Q: The target is a bacterial transcriptional regulator of the TetR family: MTFQRARSEEQREVRRQAILDTAAAMLAELPVAEISLNELSRRIGLAKSNVLRYFETREAVLLELLNRFLREWLAAIAEELGDPAPDAPAQERAARLAEVLSRSLADRPVLCDLFGAQGSVLEQNVSAEVIARHKRASLATLADATALVRGHVPELGGSAEAYCLQVLVLAGALSAYVPPPASLLAAYRADPTIPVLHAHGSPETTTLHDLLGGAIAMTTTGALPRP
The starting minibinder is: MSSEEADEIVRELREEFREAKRMLEESRRSGSSSSAVLRSIIAKGLAVNNRALYVVKESGNSDASDLYNEVLEFLKSIVF

Folding the sequences together gives this model.
């Protein structure tokens, strides 16, 4: 590789990351559905044709961001968990793991939304090459998450990978229910006979952490060996 | 759980798994990839996987363990 070719590839990667950073900032303020290459181009100050040199579609951008957010989440939970605590009882270690997973995912609603939308994103408007790259990256992240989880709760054993998969699926599925839309809240107010489920008070105050905490705790209990 | 009970449950679970696989194949052939269809396939796969794990825990049935791993690989191919 020549010096000029290596430098050109570095400059291309810098521009690519700048596009991703802008898209990530947009997702902090806009729903996933409102992200478009037109809006991204406008915010970056580049023509859409220039953005297309890096990403074939908005879905390709979203898949790359999903992988980035998954790796960031994994790094954050690894740091929070720290070293395994083999002297603590298995139930205590599993409960701490469940709380770390619940809180970390609840603090990342964009990750949860992207994960929940992944199927429709993966099958829409992206090349097989983009899908394969995404799948390899996300499966590598799942393998690393599995190893991390098994290191802290070896009692999960052969269930650890399915456990991690189910935790992420739950996060993606439950993110769609919070915050409840205003129309749903209005329906509850108009008809008090409709049963309302909530973790800690009213449907207006139910958080993603409330929903995930319960669901992941139950999943964790189910994945552990019977006493 | 008796060996016969475990075998019967696993047989039922394998049929449900075959149905989930057929649903995915049909979705891909038709070009229909709605998120509702994919969520239904994932939910079915998760239900089979959880029931297979229950049979493993209650009986140690080796076919249940094999099914559990097969369904896990199927779910990974869809979810990830």
């Amino acid at each position: 590789m020549t010096f000029q070719r290596a430098r050109s590839e570095e400059q291309r990667e810098v521009r690519r990351q700048a596009i991703l950073d802008t898209a990530a900032a947009m997702l902090a303020e806009l729903p996933v559905a409102e992200i478009s290459l037109n809006e991204l181009s406008r915010r970056i100050g580049l023509a859409k044709s220039n953005v297309l040199r890096y990403f074939e579609t908005r879905e390709a951008v979203l898949l790359e961001l999903l992988n980035r957010f998954l790796r960031e989440w994994l790094a954050a939970i690894a740091e929070e968990l720290g070293d395994p605590a083999p002297d603590a009882p298995a139930q205590e270690r599993a409960a701490r793991l469940a709380e770390v997973l619940s809180r970390s995912l609840a603090d990342r609603p964009v990750l949860c939304d992207l994960f929940g939308a992944q199927g429709s994103v993966l099958e829409q408007n992206v090349s097989a090459e983009v899908i394969a790259r995404h799948k390899r990256a996300s499966l590598a992240t799942l393998a690393d998450a599995t190893a991390l989880v098994r290191g802290h709760v070896p009692e999960l054993g052969g269930s650890a990978e399915a456990y991690c998969l189910q935790v992420l699926v739950l996060a993606g599925a439950l993110s769609a229910y919070v915050p409840p839309p205003a129309s749903l809240l209005a329906a509850y107010r108009a008809d008090p006979t409709i049963p309302v489920l909530h973790a800690h008070g009213s449907p207006e105050t139910t958080t993603l952490h409330d929903l995930l905490g319960g669901a992941i705790a139950m999943t964790t209990t189910g994945a552990l060996p019977r006493p | 759980m008796s060996s016969e009970e475990a075998d019967e449950i696993v047989r039922e679970l394998r049929e449900e798994f075959r149905e989930a696989k057929r649903m995915l194949e049909e979705s891909r052939r038709s070009g229909s990839s709605s998120s509702a269809v994919l969520r239904s396939i994932i939910a079915k796969g998760l239900a089979v996987n959880n029931r297979a794990l229950y049979v493993v825990k209650e009986s140690g049935n080796s076919d249940a363990s094999d099914l559990y791993n097969e369904v896990l690989e199927f779910l990974k191919s869809i979810v990830f």

A: Every structure and binding outcome here is computed, not measured.

Q: Is the predicted effect on affinity positive, negative or null with proline in place of the binder's Ser35, tryptophan in place of Lys57 and phenylalanine in place of Leu72?

A: Strongly negative in the prediction, with no reliable bound arrangement. In the starting binder's second helix, Ser35 grazes target Ser120, and Lys57 hydrogen-bonds to the backbone of target Gly222 and Leu224. Leu72, in the third helix, rests against target Glu161 and Ala162. Lost hydrogen bonds, crowding or a proline-strained helix could each be responsible.

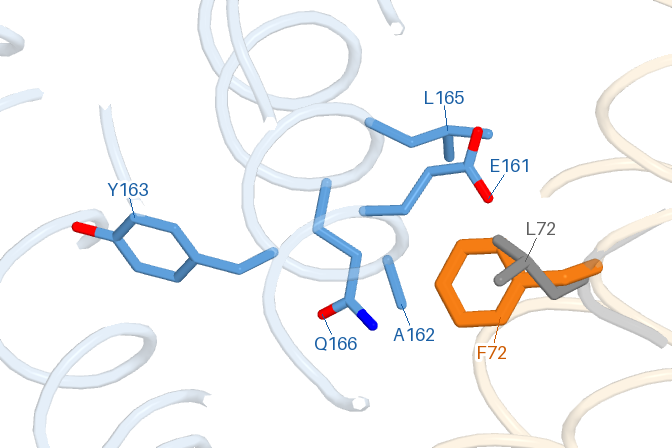
Phenylalanine in place of Leu72, overlaid on the earlier pose near target Glu161, Ala162 and Leu165, with the old side chain gray, the new orange and the target's residues blue. In every panel, a dashed line is a polar contact in that particular model; the text goes by what most predictions agree on, which may be fewer bonds.

Q: Going by the predictions, would I regret ordering valine in place of Tyr68 with leucine in place of Lys76?

A: Probably; predicted binding is far worse, and the binder has no convincing placement. Both positions are in the third helix. Originally, Tyr68 covers target Ala162, while Lys76 lies along target Leu139, Leu142 and Leu165 and forms a salt bridge with Glu161. Leucine cannot supply that charge, and valine may be too short.

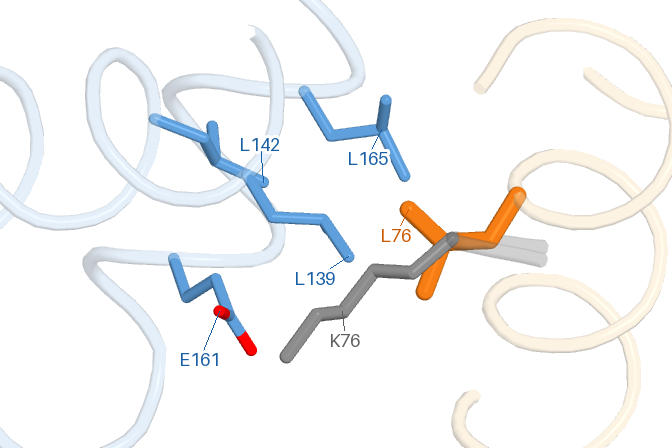
Leucine in place of Lys76, with target Leu139, Leu142, Glu161 and Leu165.

Q: Weaker or stronger in the model: serine in place of Lys57, isoleucine in place of Leu72 and glycine in place of Val79?

A: Much weaker in the model, again without a trustworthy complex. Val79, ending the third helix, normally touches target Phe115 and Val169. Glycine removes that side chain and may loosen the helix, while serine probably cannot span Lys57's distance to the target. The starting binder remains the working design.

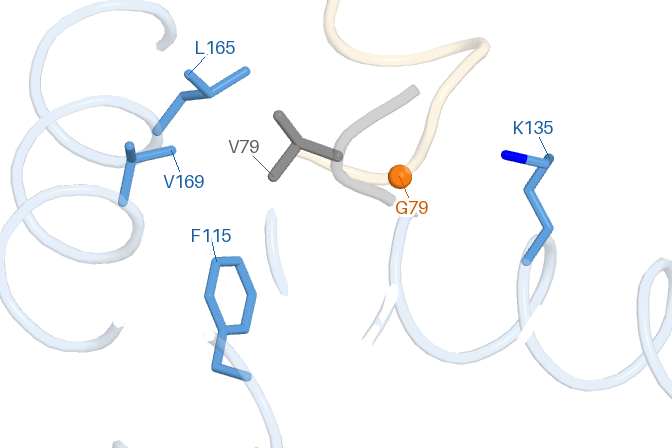
Glycine in place of Val79, overlaid on the earlier pose near target Phe115, Leu165 and Val169.

Q: Should methionine in place of Leu46 with alanine in place of Ser77 give tighter or looser predicted binding?

A: Tighter predicted binding, so this becomes the working design. Met46, in the second helix, keeps leucine's contacts with target Gln166 and Val169. Ala77, in the third, only brushes target Lys135, where serine makes a backbone hydrogen bond. The binder's Ile42 now reaches target Val169, and its Val79 reaches Leu165. Flexible methionine may let the surfaces settle together, though neither replacement appears alone.

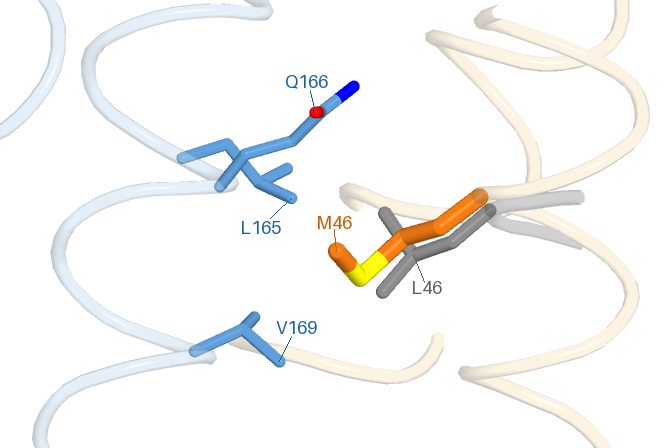
Methionine in place of Leu46, with target Leu165, Gln166 and Val169.

Q: Is a design with asparagine in place of Ser33, alanine in place of Lys57 and aspartate in place of Glu58 predicted to bind more strongly?

A: No, it is predicted to bind more weakly. Loop position 33 skims target Ser120 and Gln124 either way. In the second helix, Ala57 loses lysine's hydrogen bonds, and the shorter Asp58 loses glutamate's salt bridge to target Arg226. The binder's Tyr54 gains a hydrogen bond to Arg226, apparently too little to compensate.

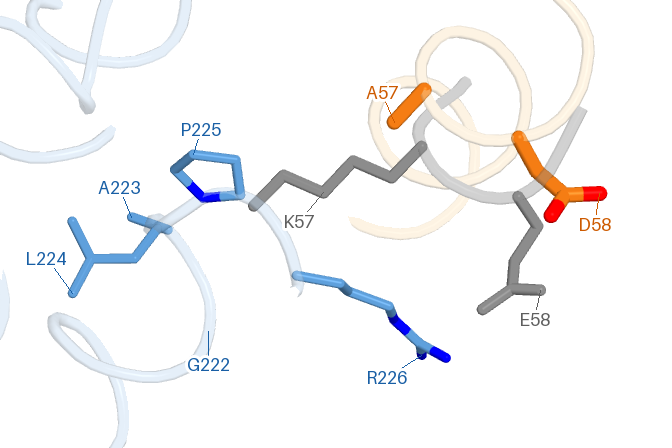
Alanine in place of Lys57 and aspartate in place of Glu58, with target Gly222 through Arg226.

Q: Does phenylalanine in place of Tyr68 push predicted affinity up or down?

A: Predicted affinity goes up, and Phe68 joins the working design. Both rings sit against target Ala162, so the contacts do not explain the gain. Plausibly, this spot suits a ring with no hydroxyl to pull away from water.

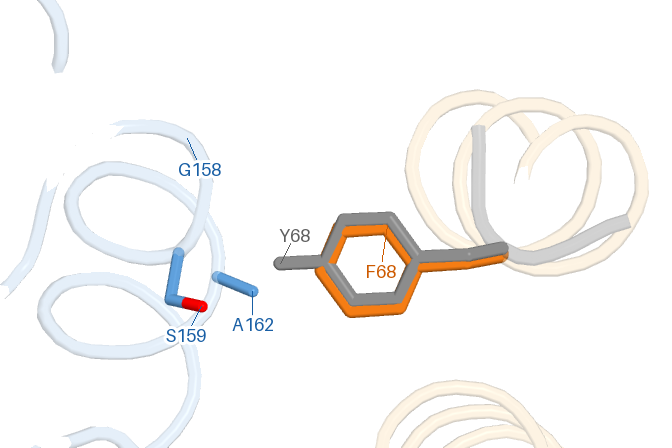
Phenylalanine in place of Tyr68, with target Gly158, Ser159 and Ala162.

Q: Is the computed effect of arginine in place of Ser33 positive, negative or null?

A: Essentially null in the computation. The longer loop residue leans on target Gln124, which serine hardly reaches, and the binder's Phe68 picks up target Ser159. These extra contacts seem to add little, and Ser33 stays.

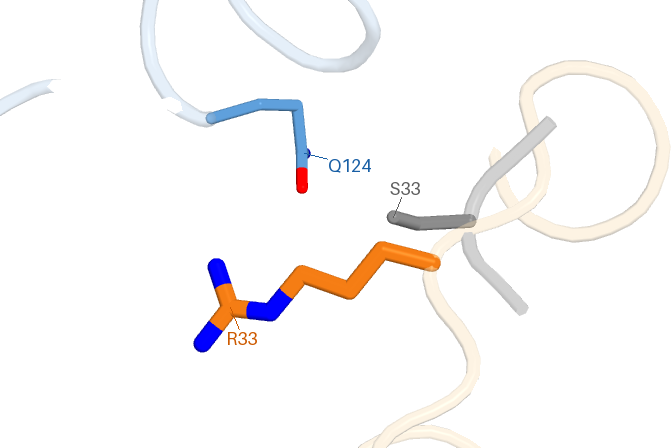
Arginine in place of Ser33, with target Gln124.

Q: Would the predictions make me regret ordering aspartate in place of Glu16?

A: Not really; predicted binding is about unchanged. Neither acid makes lasting contact with the target from this first-helix position. The binder's Phe68 again gains target Ser159, but the working design stays as it is.

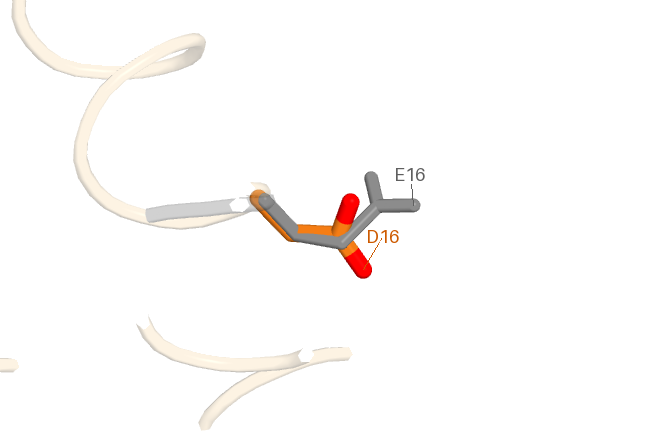
Aspartate in place of Glu16, with no target residue close enough to draw.

Q: Predicted weaker or stronger: proline in place of Leu53, isoleucine in place of Phe68 and tyrosine in place of Phe80?

A: Predicted far weaker, with no dependable docking. Leu53 only grazes target Ser159 and Gly222, but proline could break the second helix there. Isoleucine removes the ring facing target Ala162. Phe80, the binder's last residue, normally fills a largely hydrophobic pocket of target Phe115, Ser138, Leu139, Leu142, Leu165 and Leu168, where a hydroxyl may fit poorly. The blame cannot be divided.

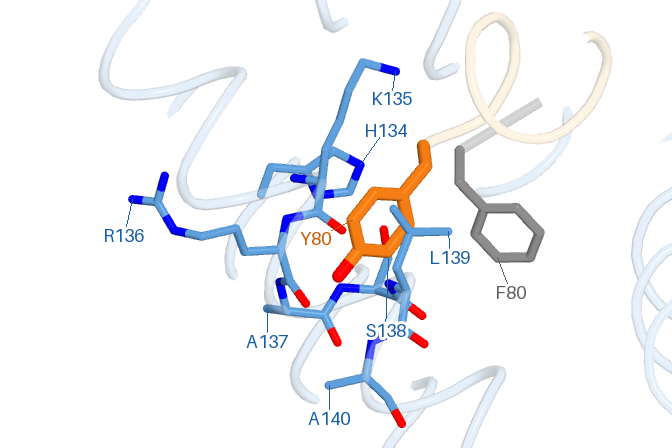
Tyrosine in place of Phe80, overlaid on the earlier pose near target Lys135, Ser138 and Leu139.

Q: With methionine in place of Leu38 and tyrosine in place of Phe68, is modelled binding tighter or looser than the working design's?

A: Modelled binding is looser. In the second helix, Met38 meets target Ser120, whereas leucine meets Gly119. Tyr68 keeps target Ala162 and adds a hydrogen bond to the backbone of Gly158. That bond may not repay burying the hydroxyl, consistent with the earlier preference for phenylalanine, though methionine could contribute too.

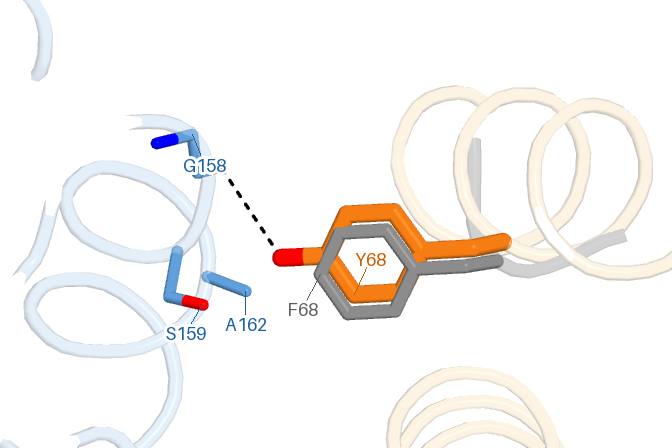
Tyrosine in place of Phe68, with target Gly158, Ser159 and Ala162.

Q: Is stronger binding predicted with asparagine in place of Leu38, aspartate in place of Lys57 and arginine in place of Leu72?

A: No, much weaker binding is predicted. Asn38 shifts from target Gly119 to Ser120. Asp57 touches target Arg226 but gives up lysine's contact with Pro225 and its hydrogen bonds, presumably because a carboxylate cannot donate to backbone carbonyls. Arg72 keeps leucine's partners and adds a salt bridge to target Glu161, which does not rescue the combination.

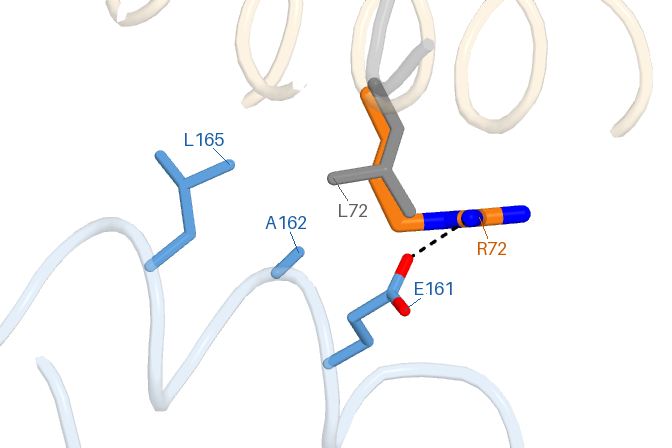
Arginine in place of Leu72, with target Glu161, Ala162 and Leu165.

Q: Which way does computed affinity move with aspartate in place of Ser32, arginine in place of Ser33 and leucine in place of Asn49?

A: Computed affinity moves up, and all three enter the working design. Loop position 32 stays clear of the target, while Arg33 lies against target Gln124 and forms a salt bridge with Glu123. In the second helix, Leu49 sits firmly on target Gln166, which asparagine only brushes. Since arginine alone makes little difference, the gain probably needs leucine's packing or some help from aspartate.

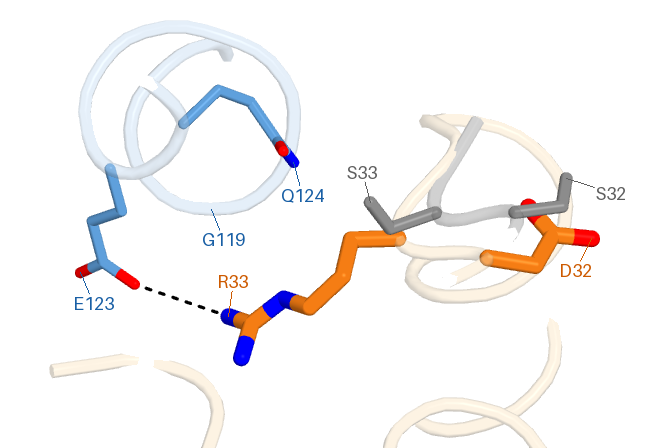
Arginine in place of Ser33 and aspartate in place of Ser32, with target Gly119, Glu123 and Gln124.

Q: Positive, negative or null for predicted affinity: alanine in place of Ser35?

A: About null, as predicted affinity hardly moves. Both small side chains just skim target Ser120, so the hydroxyl seems unimportant. The working design keeps serine.

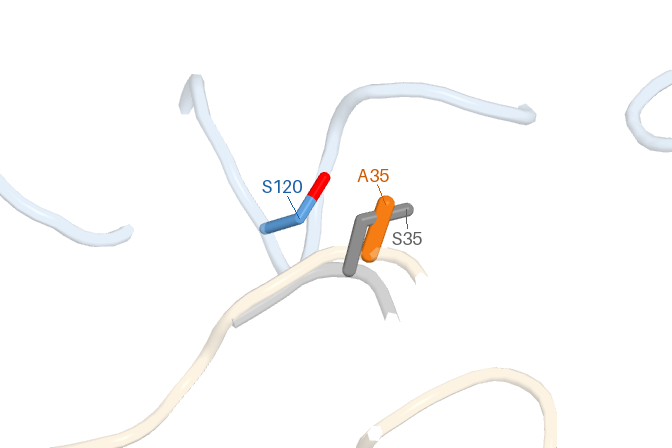
Alanine in place of Ser35, with target Ser120.

Q: Is proline in place of Ser3 an order I'd regret, judging by predicted binding?

A: Not really; predicted binding stays similar, and the replacement is not carried forward. Neither residue engages the target, and proline is generally tolerated this early in a helix.

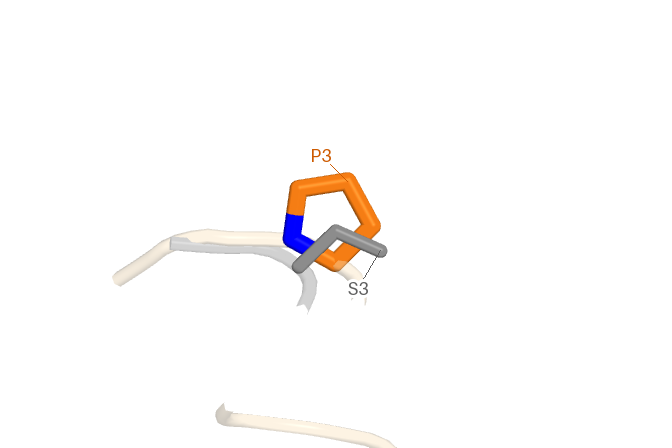
Proline in place of Ser3, with no target residue close enough to draw.

Q: Weaker or stronger, as modelled: histidine in place of Asn50 with tyrosine in place of Phe80?

A: Much weaker, as modelled. His50, in the second helix, preserves asparagine's hydrogen bond to target Gln166 and also presses against it. Tyr80 stays in the pocket but loses target Leu168. Elsewhere, the binder's Val79 gains target Leu165, and its Arg33 loses the bridge to Glu123. A hydroxyl in an oily pocket is a plausible cause, but histidine's bulk may matter too.

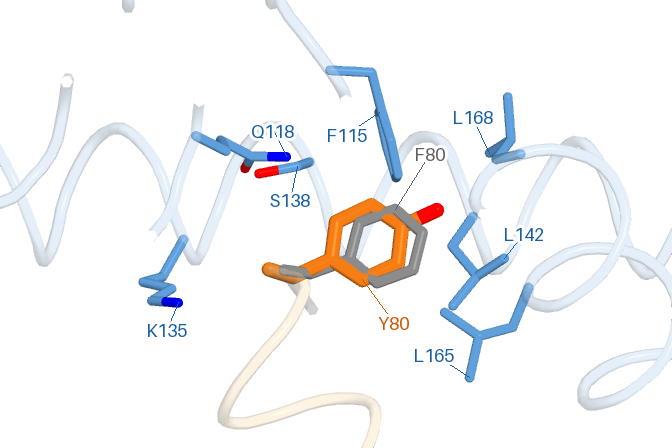
Tyrosine in place of Phe80, with target Phe115, Leu142, Leu165 and Leu168.

Q: Is predicted binding tighter or looser with alanine in place of Ser35, glutamate in place of Arg39 and serine in place of Val79?

A: Predicted binding is tighter, making this the working design. Ala35 still skims target Ser120. In the second helix, Glu39 just reaches target Tyr177, whereas arginine has no steady partner. Ser79 gives up valine's packing against target Phe115 and Val169 but retains the backbone hydrogen bond to Gln118, and the binder's Phe80 gains one to Ser138. Alanine alone changes little, so a better-seated tail or the charge reversal may be responsible.

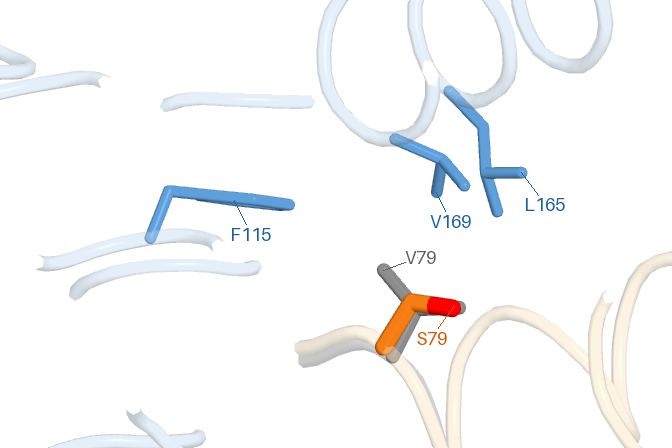
Serine in place of Val79, with target Phe115, Leu165 and Val169.

Q: Which design is best overall?

A: That last one, with a confidently modelled interface and far better predicted binding than the start: MSSEEADEIVRELREEFREAKRMLEESRRSGDRSAAVLESIIAKGMAVLNRALYVVKESGNSDASDLFNEVLEFLKAISF

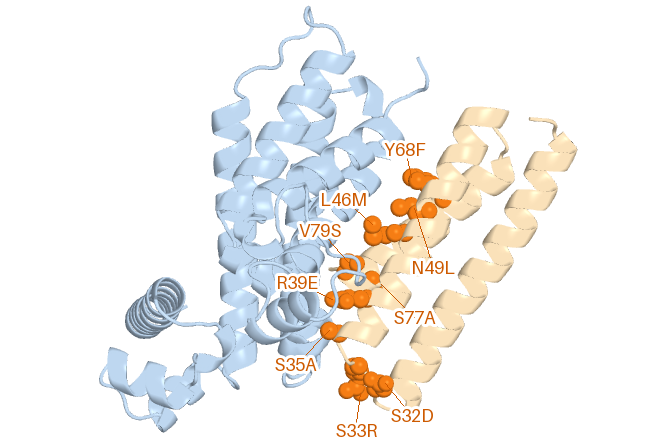
The final complex, with the target pale blue, the binder pale orange and side chains that differ from the start as orange spheres.

Q: What does this target want from a binder?

A: The predictions favor hydrophobic packing from the binder's second and third helices and its tail: Phe80 in the pocket around target Phe115 and Leu168, Phe68 and Leu72 over Ala162, Leu75 on Leu165, Met46 and Leu49 against Gln166, and Leu38 by Gly119.

They also favor long charged side chains, with binder Lys57 reaching the backbone of target Gly222 and Leu224, Glu58 pairing with Arg226, and Lys76 pairing with Glu161. Binder Asn50 supplies a hydrogen bond to target Gln166. Small residues serve at binder positions 77 and 79, whose backbones bond to target Lys135 and Gln118. Arg33 rests on target Gln124, but its salt bridge is absent from the final model.

The predictions argue against tyrosine at binder position 68 and, less certainly because the replacements come in groups, against tyrosine at 80, proline in the second helix, or losing Lys57, Leu72 or Lys76. An added hydrogen bond or salt bridge does not by itself ensure better predicted binding.